Editing an antibody against an MmpS family membrane protein

The target is an MmpS family membrane protein from Micromonosporaceae, and the sequence used here may be just one domain of it.

Target sequence: MKRVMATVLIGATVLLSGACGSGDGGKHGEITYEVSGESGATADVTRVLPPEEGGNSSVTFAAQKLPLSQNARISKGTFEVRATASKGAATCRIVVDGKEADKRTGAPGKEVTCKATVAES

The binder is an antibody Fv, made of a heavy and a light variable domain.

Starting design: VH: QVQLVQSGGEVKKPGASVKVSCKASGYTFTKFAISWVRQAPGQGLEWMGWIKPKNGKTNYEQKFQGRVTMTTDTSTGTAYMELRSLTSDDTAVYYCARSLAYVDGSDYPNPLSVWGQGTTVTVSS VL: DIQLTQSPDSLAVSLGERATINCKSSQSLLSYYFGFYLIAWYQQKPGQPPKLLIYWANQQASGVPDRFSGSGSGTDFTLTISSLQAEDVAVYYCQQGYNKTLTFGGGTKVDIK

Modelled complex:
């Protein structure tokens, strides 16, 4: 009963949403990083920067409230998100242009890593 | 539990110096840059500079270059900002603030997620 | 140096209505390889330090109510409060971090009409 209504809302949102087909008009336009976990969990979330941007670098967001969703514009490269939950297990997910590119669930207390490679268009 | 606790307010005469402390707790002090931001009465926010505790690297806003010194004591988890040659234009609330994220090996700028309570510095004759 | 111009200087909005605050940069704030605009938004209430609301143009900071959102591209950025609440009366600042410095806009005071 409630699953049918939630599916309709999520399905309608995806079907009516501009994110899946209208983006900003750029090539490979959008990537979404998602991190989820237990209710009330936080996570240290690390985004790995492409090698050409300032060398081998990463940016880490400490103690982020879950769930976390970050949307960005991209063109090409290898993209990575790592997460370690404050309690329980973390799940990471990378969506490229509306299509899931990776999804993984880590062991409790362990870092989970999701990766996606976006080819040159 | 992440906190920045600043030293108490100060009254200074023109020409003096002030050194404000900022004690950090609840996180790994050396991982995050600390910025100093001031706000004169009735005015907006003015960034003064940042320091990276890991290696002591600083970047000062041009207006303050030569008058400001930012330091850290990693053994106590404390950041300091010293402003010299004070004038009445330096009367303000001084904030320390921690960056939202850290970037290993880079001067990547990032926004300020954790703020101290502010330290009022009054410069008067 | 990068200049940020906020508009309006002040605005009054009825409870439950939308408030829109603009920030214009003297140059593009786009990070070339990541597609992120390096701009943030802060809320400051009297006698309090600023509170981070939005980072990288459109990313909501942890613990910030869903009614706060950021948008924009290039040099033009917007903070939107979709349904103004009484506790949202404050001054709002944009801030850039593009060239290793942090520059704040002049602020926008938001009041209840």
């Amino acid at each position: 009963m409630k699953r049918v209504m939630a599916t309709v809302l999520i399905g309608a949102t995806v079907l009516l949403s501009g994110a899946c087909g209208s983006g900003d008009g750029g090539k490979h336009g959008e990537i979404t990083y998602e991190v989820s976990g237990e209710s009330g969990a936080t996570a240290d979330v690390t985004r790995v920067l492409p090698p050409e941007e300032g060398g081998n670098s990463s940016v880490t967001f400490a103690a982020q409230k879950l769930p976390l969703s970050q949307n960005a514009r991209i063109s090409k490269g290898t993209f990575e998100v790592r997460a370690t939950a404050s309690k329980g297990a973390a799940t990471c997910r990378i969506v490229v242009d509306g299509k899931e590119a990776d999804k993984r669930t880590g062991a409790p207390g362990k870092e989970v890593t999701c990766k996606a490679t976006v080819a040159e268009s | 539990q992440v906190q920045l606790v600043q030293s108490g307010g100060e009254v200074k005469k023109p020409g003096a110096s002030v050194k404000v402390s900022c004690k950090a707790s609840g996180y790994t002090f050396t991982k995050f840059a600390i910025s100093w931001v001031r706000q004169a009465p009735g005015q907006g926010l003015e960034w003064m500079g940042w320091i990276k505790p890991k290696n002591g690297k600083t970047n000062y806003e041009q207006k303050f270059q030569g008058r400001v010194t930012m330091t850290t004591d990693t053994s106590t988890g404390t950041a300091y900002m010293e402003l010299r040659s004070l004038t009445s234009d330096d009367t303000a609330v001084y904030y320390c603030a921690r960056s939202l994220a850290y970037v290993d090996g880079s001067d990547y700028p990032n926004p300020l997620s954790v703020w101290g309570q502010g330290t009022t510095v009054t410069v008067s004759s | 140096d990068i200049q940020l111009t906020q508009s309006p200087d002040s605005l009054a909005v009825s409870l439950g209505e939308r408030a829109t605050i603009n920030c214009k940069s003297s140059q593009s704030l786009l990070s070339y390889y990541f597609g992120f605009y390096l701009i943030a938004w802060y809320q400051q209430k009297p006698g309090q330090p600023p509170k981070l609301l939005i980072y990288w143009a459109n990313q909501q900071a942890s613990g910030v109510p869903d009614r706060f959102s950021g948008s924009g591209s290039g040099t033009d950025f917007t903070l939107t409060i979709s349904s103004l609440q009484a506790e949202d009366v404050a001054v709002y600042y944009c801030q850039q971090g593009y060239n290793k410095t942090l520059t704040f806009g002049g602020g926008t005071k938001v009041d209840i009409k």

The site centers on two stretches of strand in the target, Ser58 to Phe61 and Leu68 to Arg73, with Glu30, Arg47 and Phe79 contributed by other strands. Its loop residues include Leu49, Pro50, Glu52, Ser57 and Ala62 to Lys65. Binder residues carry the prefix H: or L: for the heavy or light chain, and target residues have none. Numbering runs sequentially along each chain, without a standard antibody scheme.

In the starting design, CDR-H3 lies along Val59 to Phe61, CDR-L1 reaches Arg47, Leu49, Glu53, Ala72 and Arg73, and CDR-L2 meets Phe61, Gln70 and Asn71. Each mutant is made from, and compared with, the best design so far, called the baseline. All structures and binding effects described here are computed, and none has been measured.

Mutant 1. With H:K54S, L:L30G and L:F36W together, predicted affinity falls. In the baseline, H:Lys54 in CDR-H2 and L:Leu30 in CDR-L1 have no steady hold on the target, while L:Phe36, also in CDR-L1, rests against Arg47 and Ala72. The mutant cannot be placed reliably on the target, so there are no new contacts to read. Any of the edits could be responsible, and the baseline stays.

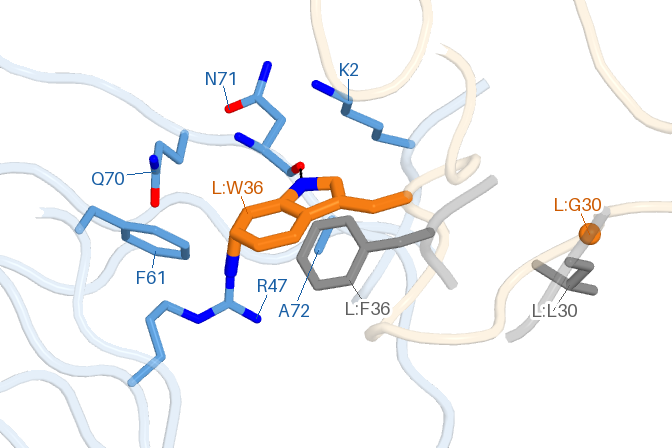
L:F36W and L:L30G are shown with target residues including Arg47, Asn71 and Ala72, with old side chains in gray, new ones in orange and the target's residues in blue. Throughout, dashed lines are the polar contacts of just the one model drawn; the discussion ignores those that don't recur across predictions.

Mutant 2. L:G35E makes predicted affinity fall. L:Gly35 in CDR-L1 forms a backbone-to-backbone hydrogen bond with Arg73, and with glutamate there the binding pose becomes uncertain. Pairing an acid with an arginine may look attractive, but a backbone bond says little about where a side chain points. One possibility is that the charge lands in nonpolar surroundings near Phe79. The edit is dropped.

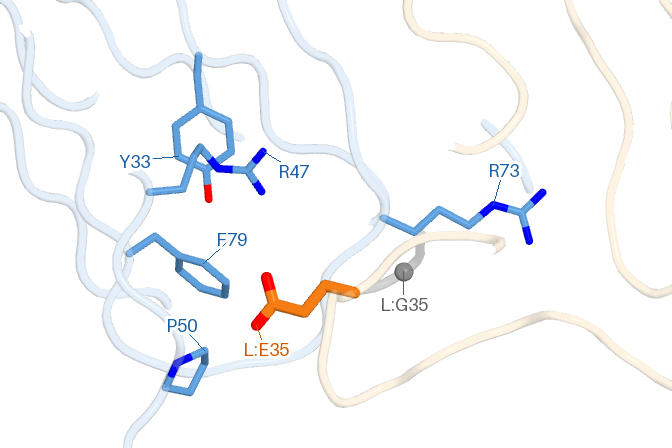
L:G35E is overlaid on the baseline pose, with the target's Arg47, Pro50, Arg73 and Phe79.

Mutant 3. This one combines L:Y33D, L:Y55I and L:S62T, and predicted affinity falls. L:Tyr33 in CDR-L1 had packed against Glu53. The framework residue L:Tyr55 had packed against Phe61 and hydrogen-bonded to Gln70, while L:Ser62 in CDR-L2 only grazed Lys65. No dependable pose emerges. Losing the aromatic rings and putting an acid near Glu53 are both plausible costs, but they cannot be separated here. None of the edits is kept.

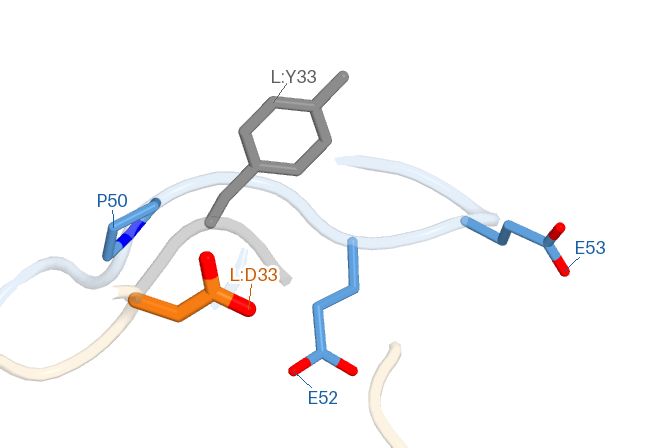
L:Y33D is shown with the target's Pro50, Glu52 and Glu53.

Mutant 4. L:F36I leaves predicted affinity about the same. Isoleucine keeps the contact with Ala72 but no longer reaches Arg47, and L:Tyr33 loses its packing on Glu53. This suggests that neither lost contact contributes much, and that a smaller hydrophobic side chain can cover Ala72 adequately. The baseline keeps L:Phe36.

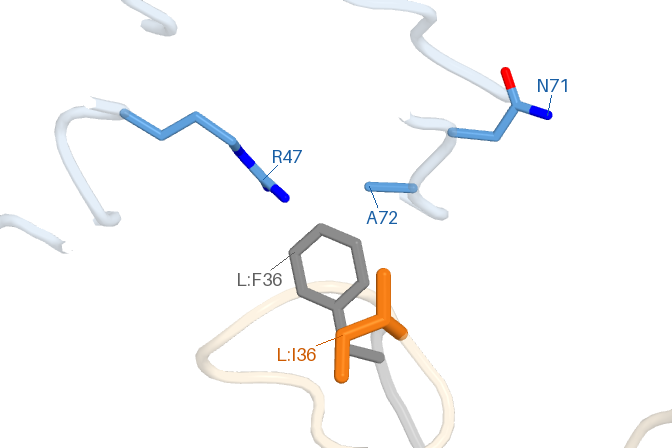
L:F36I is shown with the target's Arg47, Asn71 and Ala72.

Mutant 5. After H:Y102F, L:G35P and L:Y37K, predicted affinity falls. H:Tyr102 in CDR-H3 had packed on Thr60 and bonded to it backbone to backbone, L:Gly35 had its backbone bond with Arg73, and L:Tyr37 in CDR-L1 brushed that same arginine. The mutant has no trustworthy pose. Proline restricts the backbone and lacks an amide hydrogen, and lysine brings positive charge toward Arg73, so either might be disruptive. No single edit is tested on its own, and all are discarded.

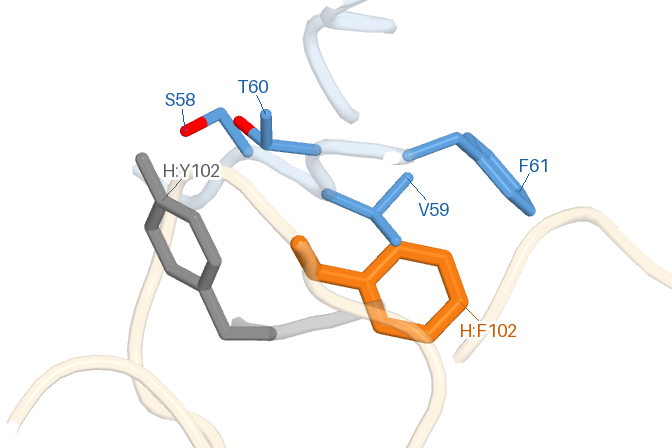
H:Y102F is overlaid on the baseline pose, with the target's Ser58, Val59, Thr60 and Phe61.

Mutant 6. Predicted affinity holds roughly steady with H:V103Q. Glutamine at this CDR-H3 position packs against Val59 just as valine did, although the pose shifts and L:Tyr33 leaves Glu53. The methylene groups of glutamine can probably supply the modest nonpolar contact needed here. The baseline is unchanged.

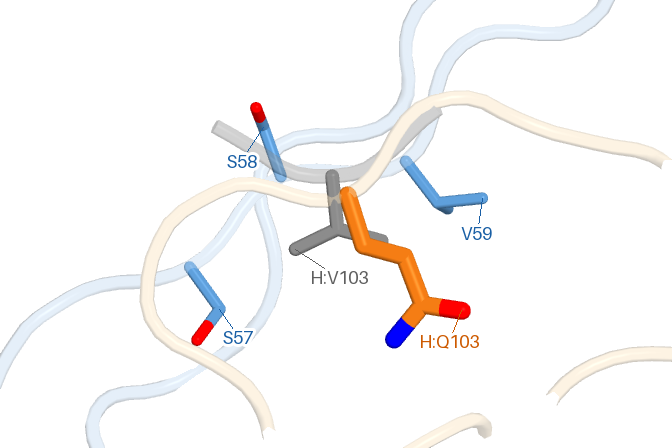
H:V103Q is shown with the target's Ser57, Ser58 and Val59.

Mutant 7. With L:Q59N, predicted affinity rises. L:Gln59 in CDR-L2 had packed on Gln70 and hydrogen-bonded to the backbone of Asn71. Asparagine, one methylene shorter, keeps the packing but gives up the bond. Elsewhere, L:Tyr33 gains Ser57, L:Ser62 settles against Lys65, and L:Phe36 trades Arg47 for Arg73. The shorter side chain may let the light chain seat better, which would outweigh a lost hydrogen bond. This mutant becomes the baseline.

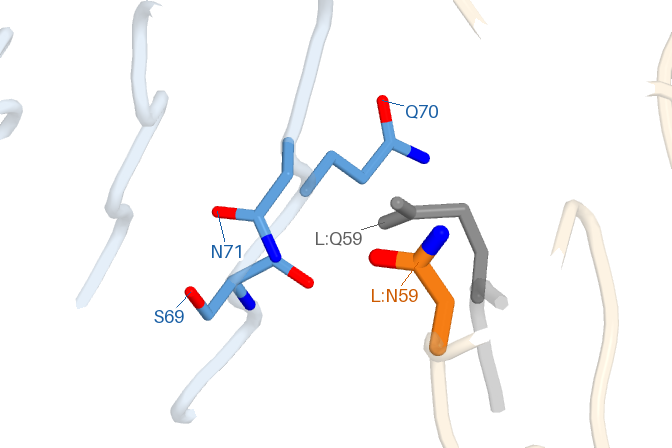
L:Q59N is shown with the target's Ser69, Gln70 and Asn71.

Mutant 8. Pairing L:Y55T with L:N59T makes predicted affinity fall. In the baseline both residues meet Gln70, and L:Tyr55 also packs on Phe61. With threonine at both positions, the placement of the binder is uncertain. As in mutant 3, a small branched side chain replaces the ring that bridges two target strands. That loss is a reasonable suspect, though other edits accompany it both times. The baseline stands.

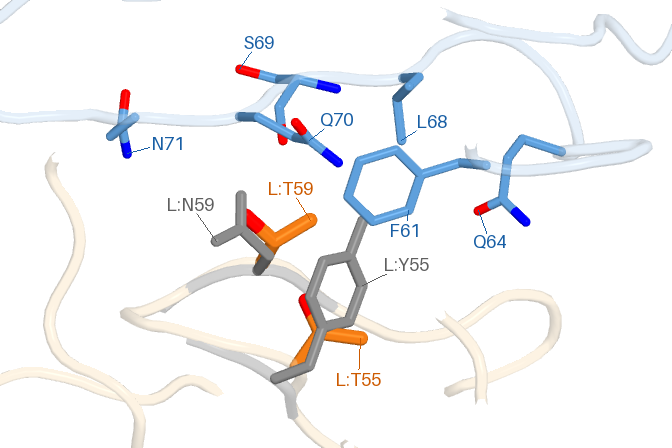
L:Y55T and L:N59T are overlaid on the baseline pose, with target residues including Phe61, Gln64, Gln70 and Asn71.

Mutant 9. H:D104S and L:F36W are made together, and predicted affinity rises sharply. H:Asp104 in CDR-H3 hardly reached Ser57 and Ser58. Serine forms a backbone-to-backbone bond with Ser58 and a further hydrogen bond to it, perhaps because a small, neutral side chain lets the loop approach the strand. L:Trp36 keeps the phenylalanine's contacts with Asn71, Ala72 and Arg73, and its larger ring extends to Glu30. L:Asn59 and L:Ser62 lose their packing on Gln70 and Lys65. The gain cannot be divided between the edits, but it shows that L:F36W, also present in mutant 1, can work in another setting. Both edits enter the baseline.

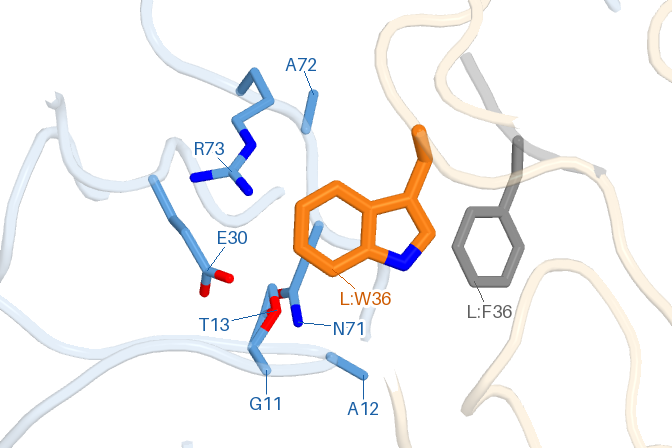
L:F36W is shown with target residues including Glu30, Asn71, Ala72 and Arg73.

Mutant 10. L:F34Y produces little change in predicted affinity. Either residue at this CDR-L1 position packs on Leu49 and hydrogen-bonds to Arg47 through its own backbone. The pose shifts, but the added hydroxyl finds no target partner, so the shared ring and backbone seem to do the work. L:Phe34 stays.

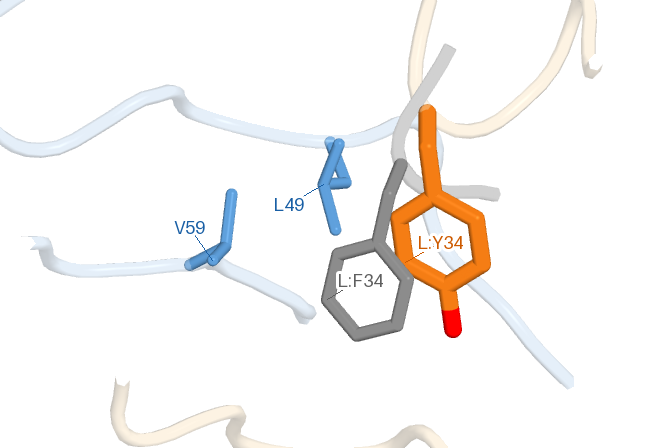
L:F34Y is shown with the target's Leu49 and Val59.

Mutant 11. With H:V103I, L:Y37D and L:Q60R, predicted affinity falls steeply. H:Ile103 still packs on Val59, and position L:60 in CDR-L2 makes no steady contact before or after. L:Asp37 replaces the tyrosine's hydrogen bond to Arg73 with a salt bridge. The pose moves: L:Trp36 loses Glu30 but gains Arg47 and a bond to the Asn71 backbone, and L:Tyr55 packs on Gln70. These contacts do not readily explain so large a fall, and they show that a new salt bridge is no guarantee of improvement. The edits are set aside.

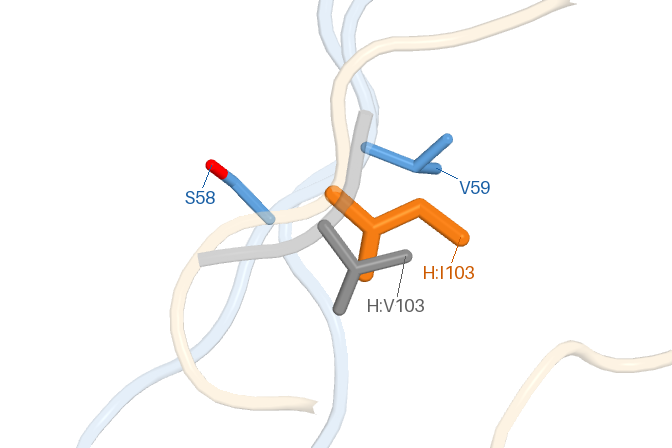
H:V103I is shown with the target's Ser58 and Val59, with the baseline binder overlaid on the mutant's pose.

Mutant 12. Predicted affinity falls with H:Y102K and H:V103I. Lysine preserves both the backbone bond and the packing with Thr60, and isoleucine stays on Val59. The only contact lost is the hydrogen bond from L:Tyr33 to Ser57. A flexible lysine may cover Thr60 less well than a flat ring, or isoleucine may crowd the strand, but the contacts do not settle the matter. Neither edit is carried forward.

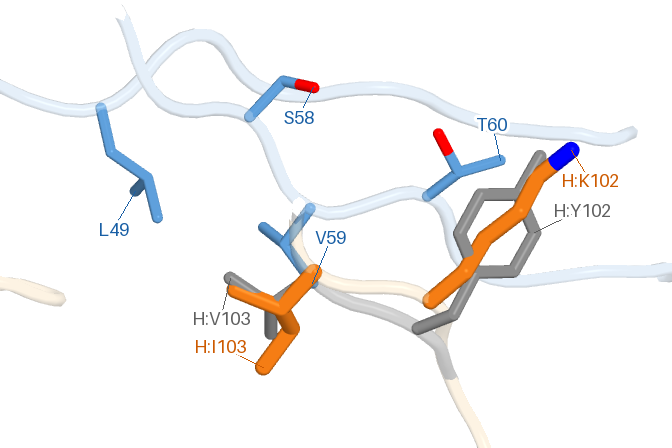
H:Y102K and H:V103I are shown with the target's Leu49, Ser58, Val59 and Thr60.

Mutant 13. L:Y55I on its own causes a large fall in predicted affinity. Tyrosine packed on Phe61, whereas isoleucine makes no steady target contact. The pose shifts and the losses spread to CDR-L1, where L:Trp36 leaves Glu30 and Asn71 and L:Tyr37 loses its bond to Arg73. Hydrophobicity alone is evidently not enough: the reach and flat face of the ring seem to position the light chain. This also offers an explanation for mutants 3 and 8. L:Tyr55 is retained.

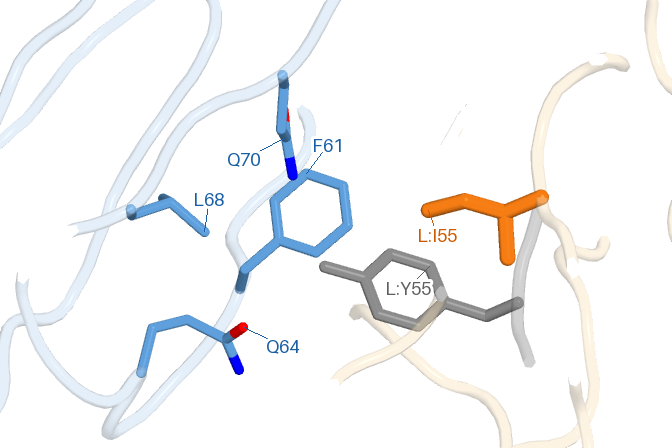
L:Y55I is shown with the target's Phe61, Gln64, Leu68 and Gln70.

Mutant 14. When L:L30G is made alone, predicted affinity falls a long way. In the current baseline L:Leu30 packs against Arg73, and glycine has no steady contact. As the pose shifts, L:Tyr33 loses Leu49, Pro50 and its bond to Ser57, while L:Asn59 gains a bond to the Asn71 backbone. Leucine probably braces CDR-L1, and flexible glycine would remove that support. Such a role could also account for mutant 1, where the leucine had no steady target contact to lose. The baseline keeps L:Leu30.

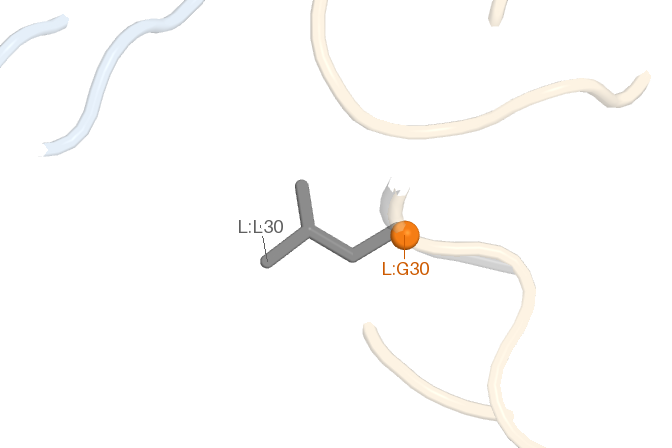
L:L30G is shown with the baseline binder overlaid on the mutant's pose, and no target residue is near enough to be drawn.

Mutant 15. With H:L100I, L:G35L and L:N58E, predicted affinity rises. H:Ile100 in CDR-H3 packs on Phe61 as leucine did. L:Leu35 keeps the backbone bond with Arg73 and adds packing on Ala72 and Phe79. A nonpolar patch there would explain why leucine is accommodated when glutamate, in mutant 2, is not. In CDR-L2, the longer L:Glu58 hydrogen-bonds to Asn71, which asparagine only skimmed, and L:Ser62 gains a bond to the Lys65 backbone. The credit belongs to the set, and all three edits join the baseline.

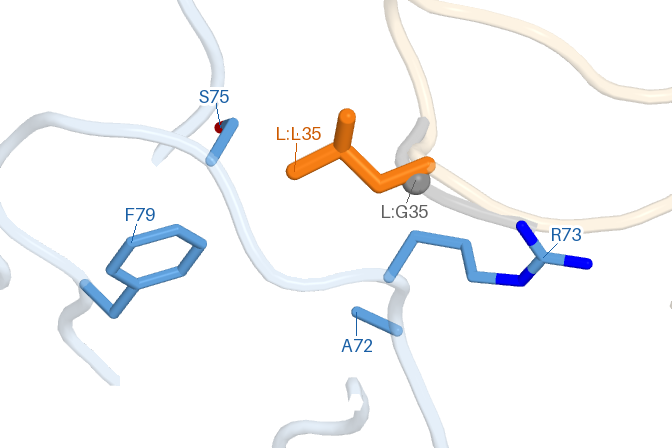
L:G35L is shown with the target's Ala72, Arg73, Ser75 and Phe79.

Mutant 16. The combination of H:Y102K, L:Y33R and L:L35G makes predicted affinity fall sharply. H:Lys102 again keeps the Thr60 contacts. L:Arg33 forms a salt bridge with Glu52 and a bond to the Pro50 backbone, and it retains Leu49 and the bond to Ser57, but it lacks the tyrosine's packing on Pro50 and Ser57. L:Gly35 keeps its backbone bond while giving up Ala72 and Phe79. Elsewhere, H:Ser106 bonds to Glu52 and L:Tyr55 to Gln64, and L:Trp36 leaves Glu30. The added polar contacts appear not to repay the lost packing, and the baseline remains.

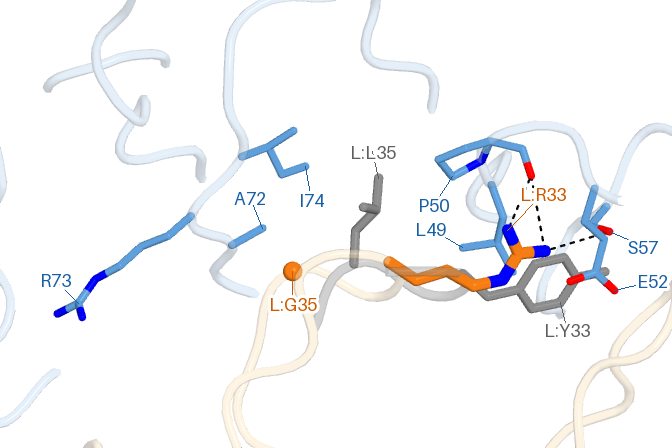
L:Y33R and L:L35G are shown with target residues including Leu49, Pro50, Glu52, Ser57, Ala72 and Arg73.

Mutant 17. L:Y33R with L:Y37D also makes predicted affinity fall. Arginine again makes the Glu52 salt bridge while surrendering packing on Pro50 and Ser57. L:Asp37 has no steady contact this time, so the tyrosine's bond to Arg73 goes unreplaced. H:Ser104 gains hydrogen bonds to Ser58 and L:Trp56 reaches Val59, without reversing the result. Exposed salt bridges compete with water and may be worth less than the tyrosine contacts they replace. Neither edit is kept.

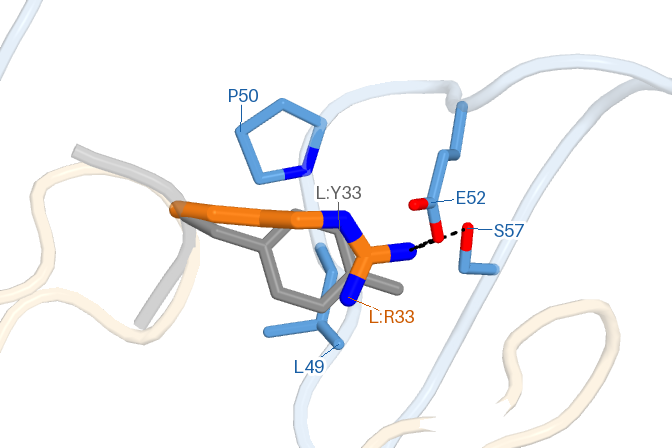
L:Y33R is shown with the target's Leu49, Pro50, Glu52 and Ser57.

The best design overall is mutant 15, which carries H:L100I, H:D104S, L:G35L, L:F36W, L:N58E and L:Q59N. Its predicted affinity is far above that of the starting design, and its interface is modelled with confidence.

Final design: VH: QVQLVQSGGEVKKPGASVKVSCKASGYTFTKFAISWVRQAPGQGLEWMGWIKPKNGKTNYEQKFQGRVTMTTDTSTGTAYMELRSLTSDDTAVYYCARSIAYVSGSDYPNPLSVWGQGTTVTVSS VL: DIQLTQSPDSLAVSLGERATINCKSSQSLLSYYFLWYLIAWYQQKPGQPPKLLIYWAENQASGVPDRFSGSGSGTDFTLTISSLQAEDVAVYYCQQGYNKTLTFGGGTKVDIK

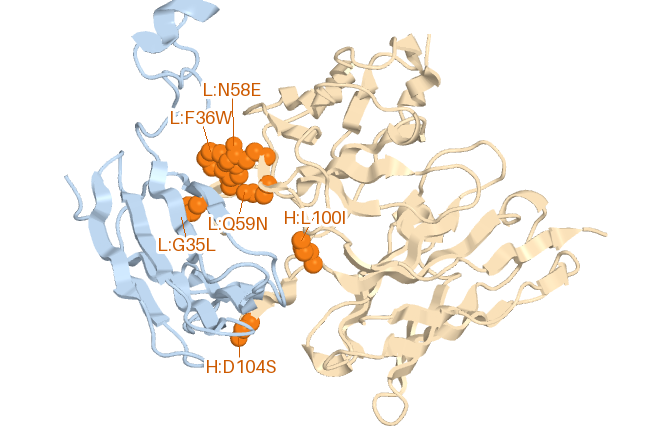
The whole final complex is shown with the target in pale blue, the binder in pale orange and the side chains that differ from the start as orange spheres.

Against this target, the predictions favor a binder that pairs its backbone with the exposed strands and covers the neighboring side chains with rings and nonpolar groups. H:Tyr102 and the small, neutral H:Ser104 make backbone bonds with Thr60 and Ser58, and L:Leu35 does the same with Arg73. Phe61 is surrounded by H:Ile100, H:Ala101, L:Trp56 and L:Tyr55. That tyrosine and L:Leu30 have the clearest individual support, since replacing either alone causes a large predicted loss.

In CDR-L1, the predictions favor tyrosine at L:33 against the loop around Pro50, phenylalanine or tyrosine at L:34 against Leu49, and tyrosine at L:37 beside Arg73. They also favor leucine at L:35 for Ala72 and Phe79, tryptophan at L:36 for Glu30 and Asn71 to Arg73, and glutamate at L:58 for Asn71, although these edits, like those at H:100 and H:104, succeed only as parts of combinations. The shorter asparagine at L:59 helps on its own, and H:103 accepts valine or glutamine.

The predictions argue against glycine at L:30, small branched residues at L:55 and glutamate at L:35. Every mutant that exchanges a tyrosine at H:102, L:33 or L:37 for a charged residue also loses predicted affinity, always alongside other edits, and even when a salt bridge forms. The safer course is to preserve the packing and backbone bonds, and to add polar contacts only where they leave both intact.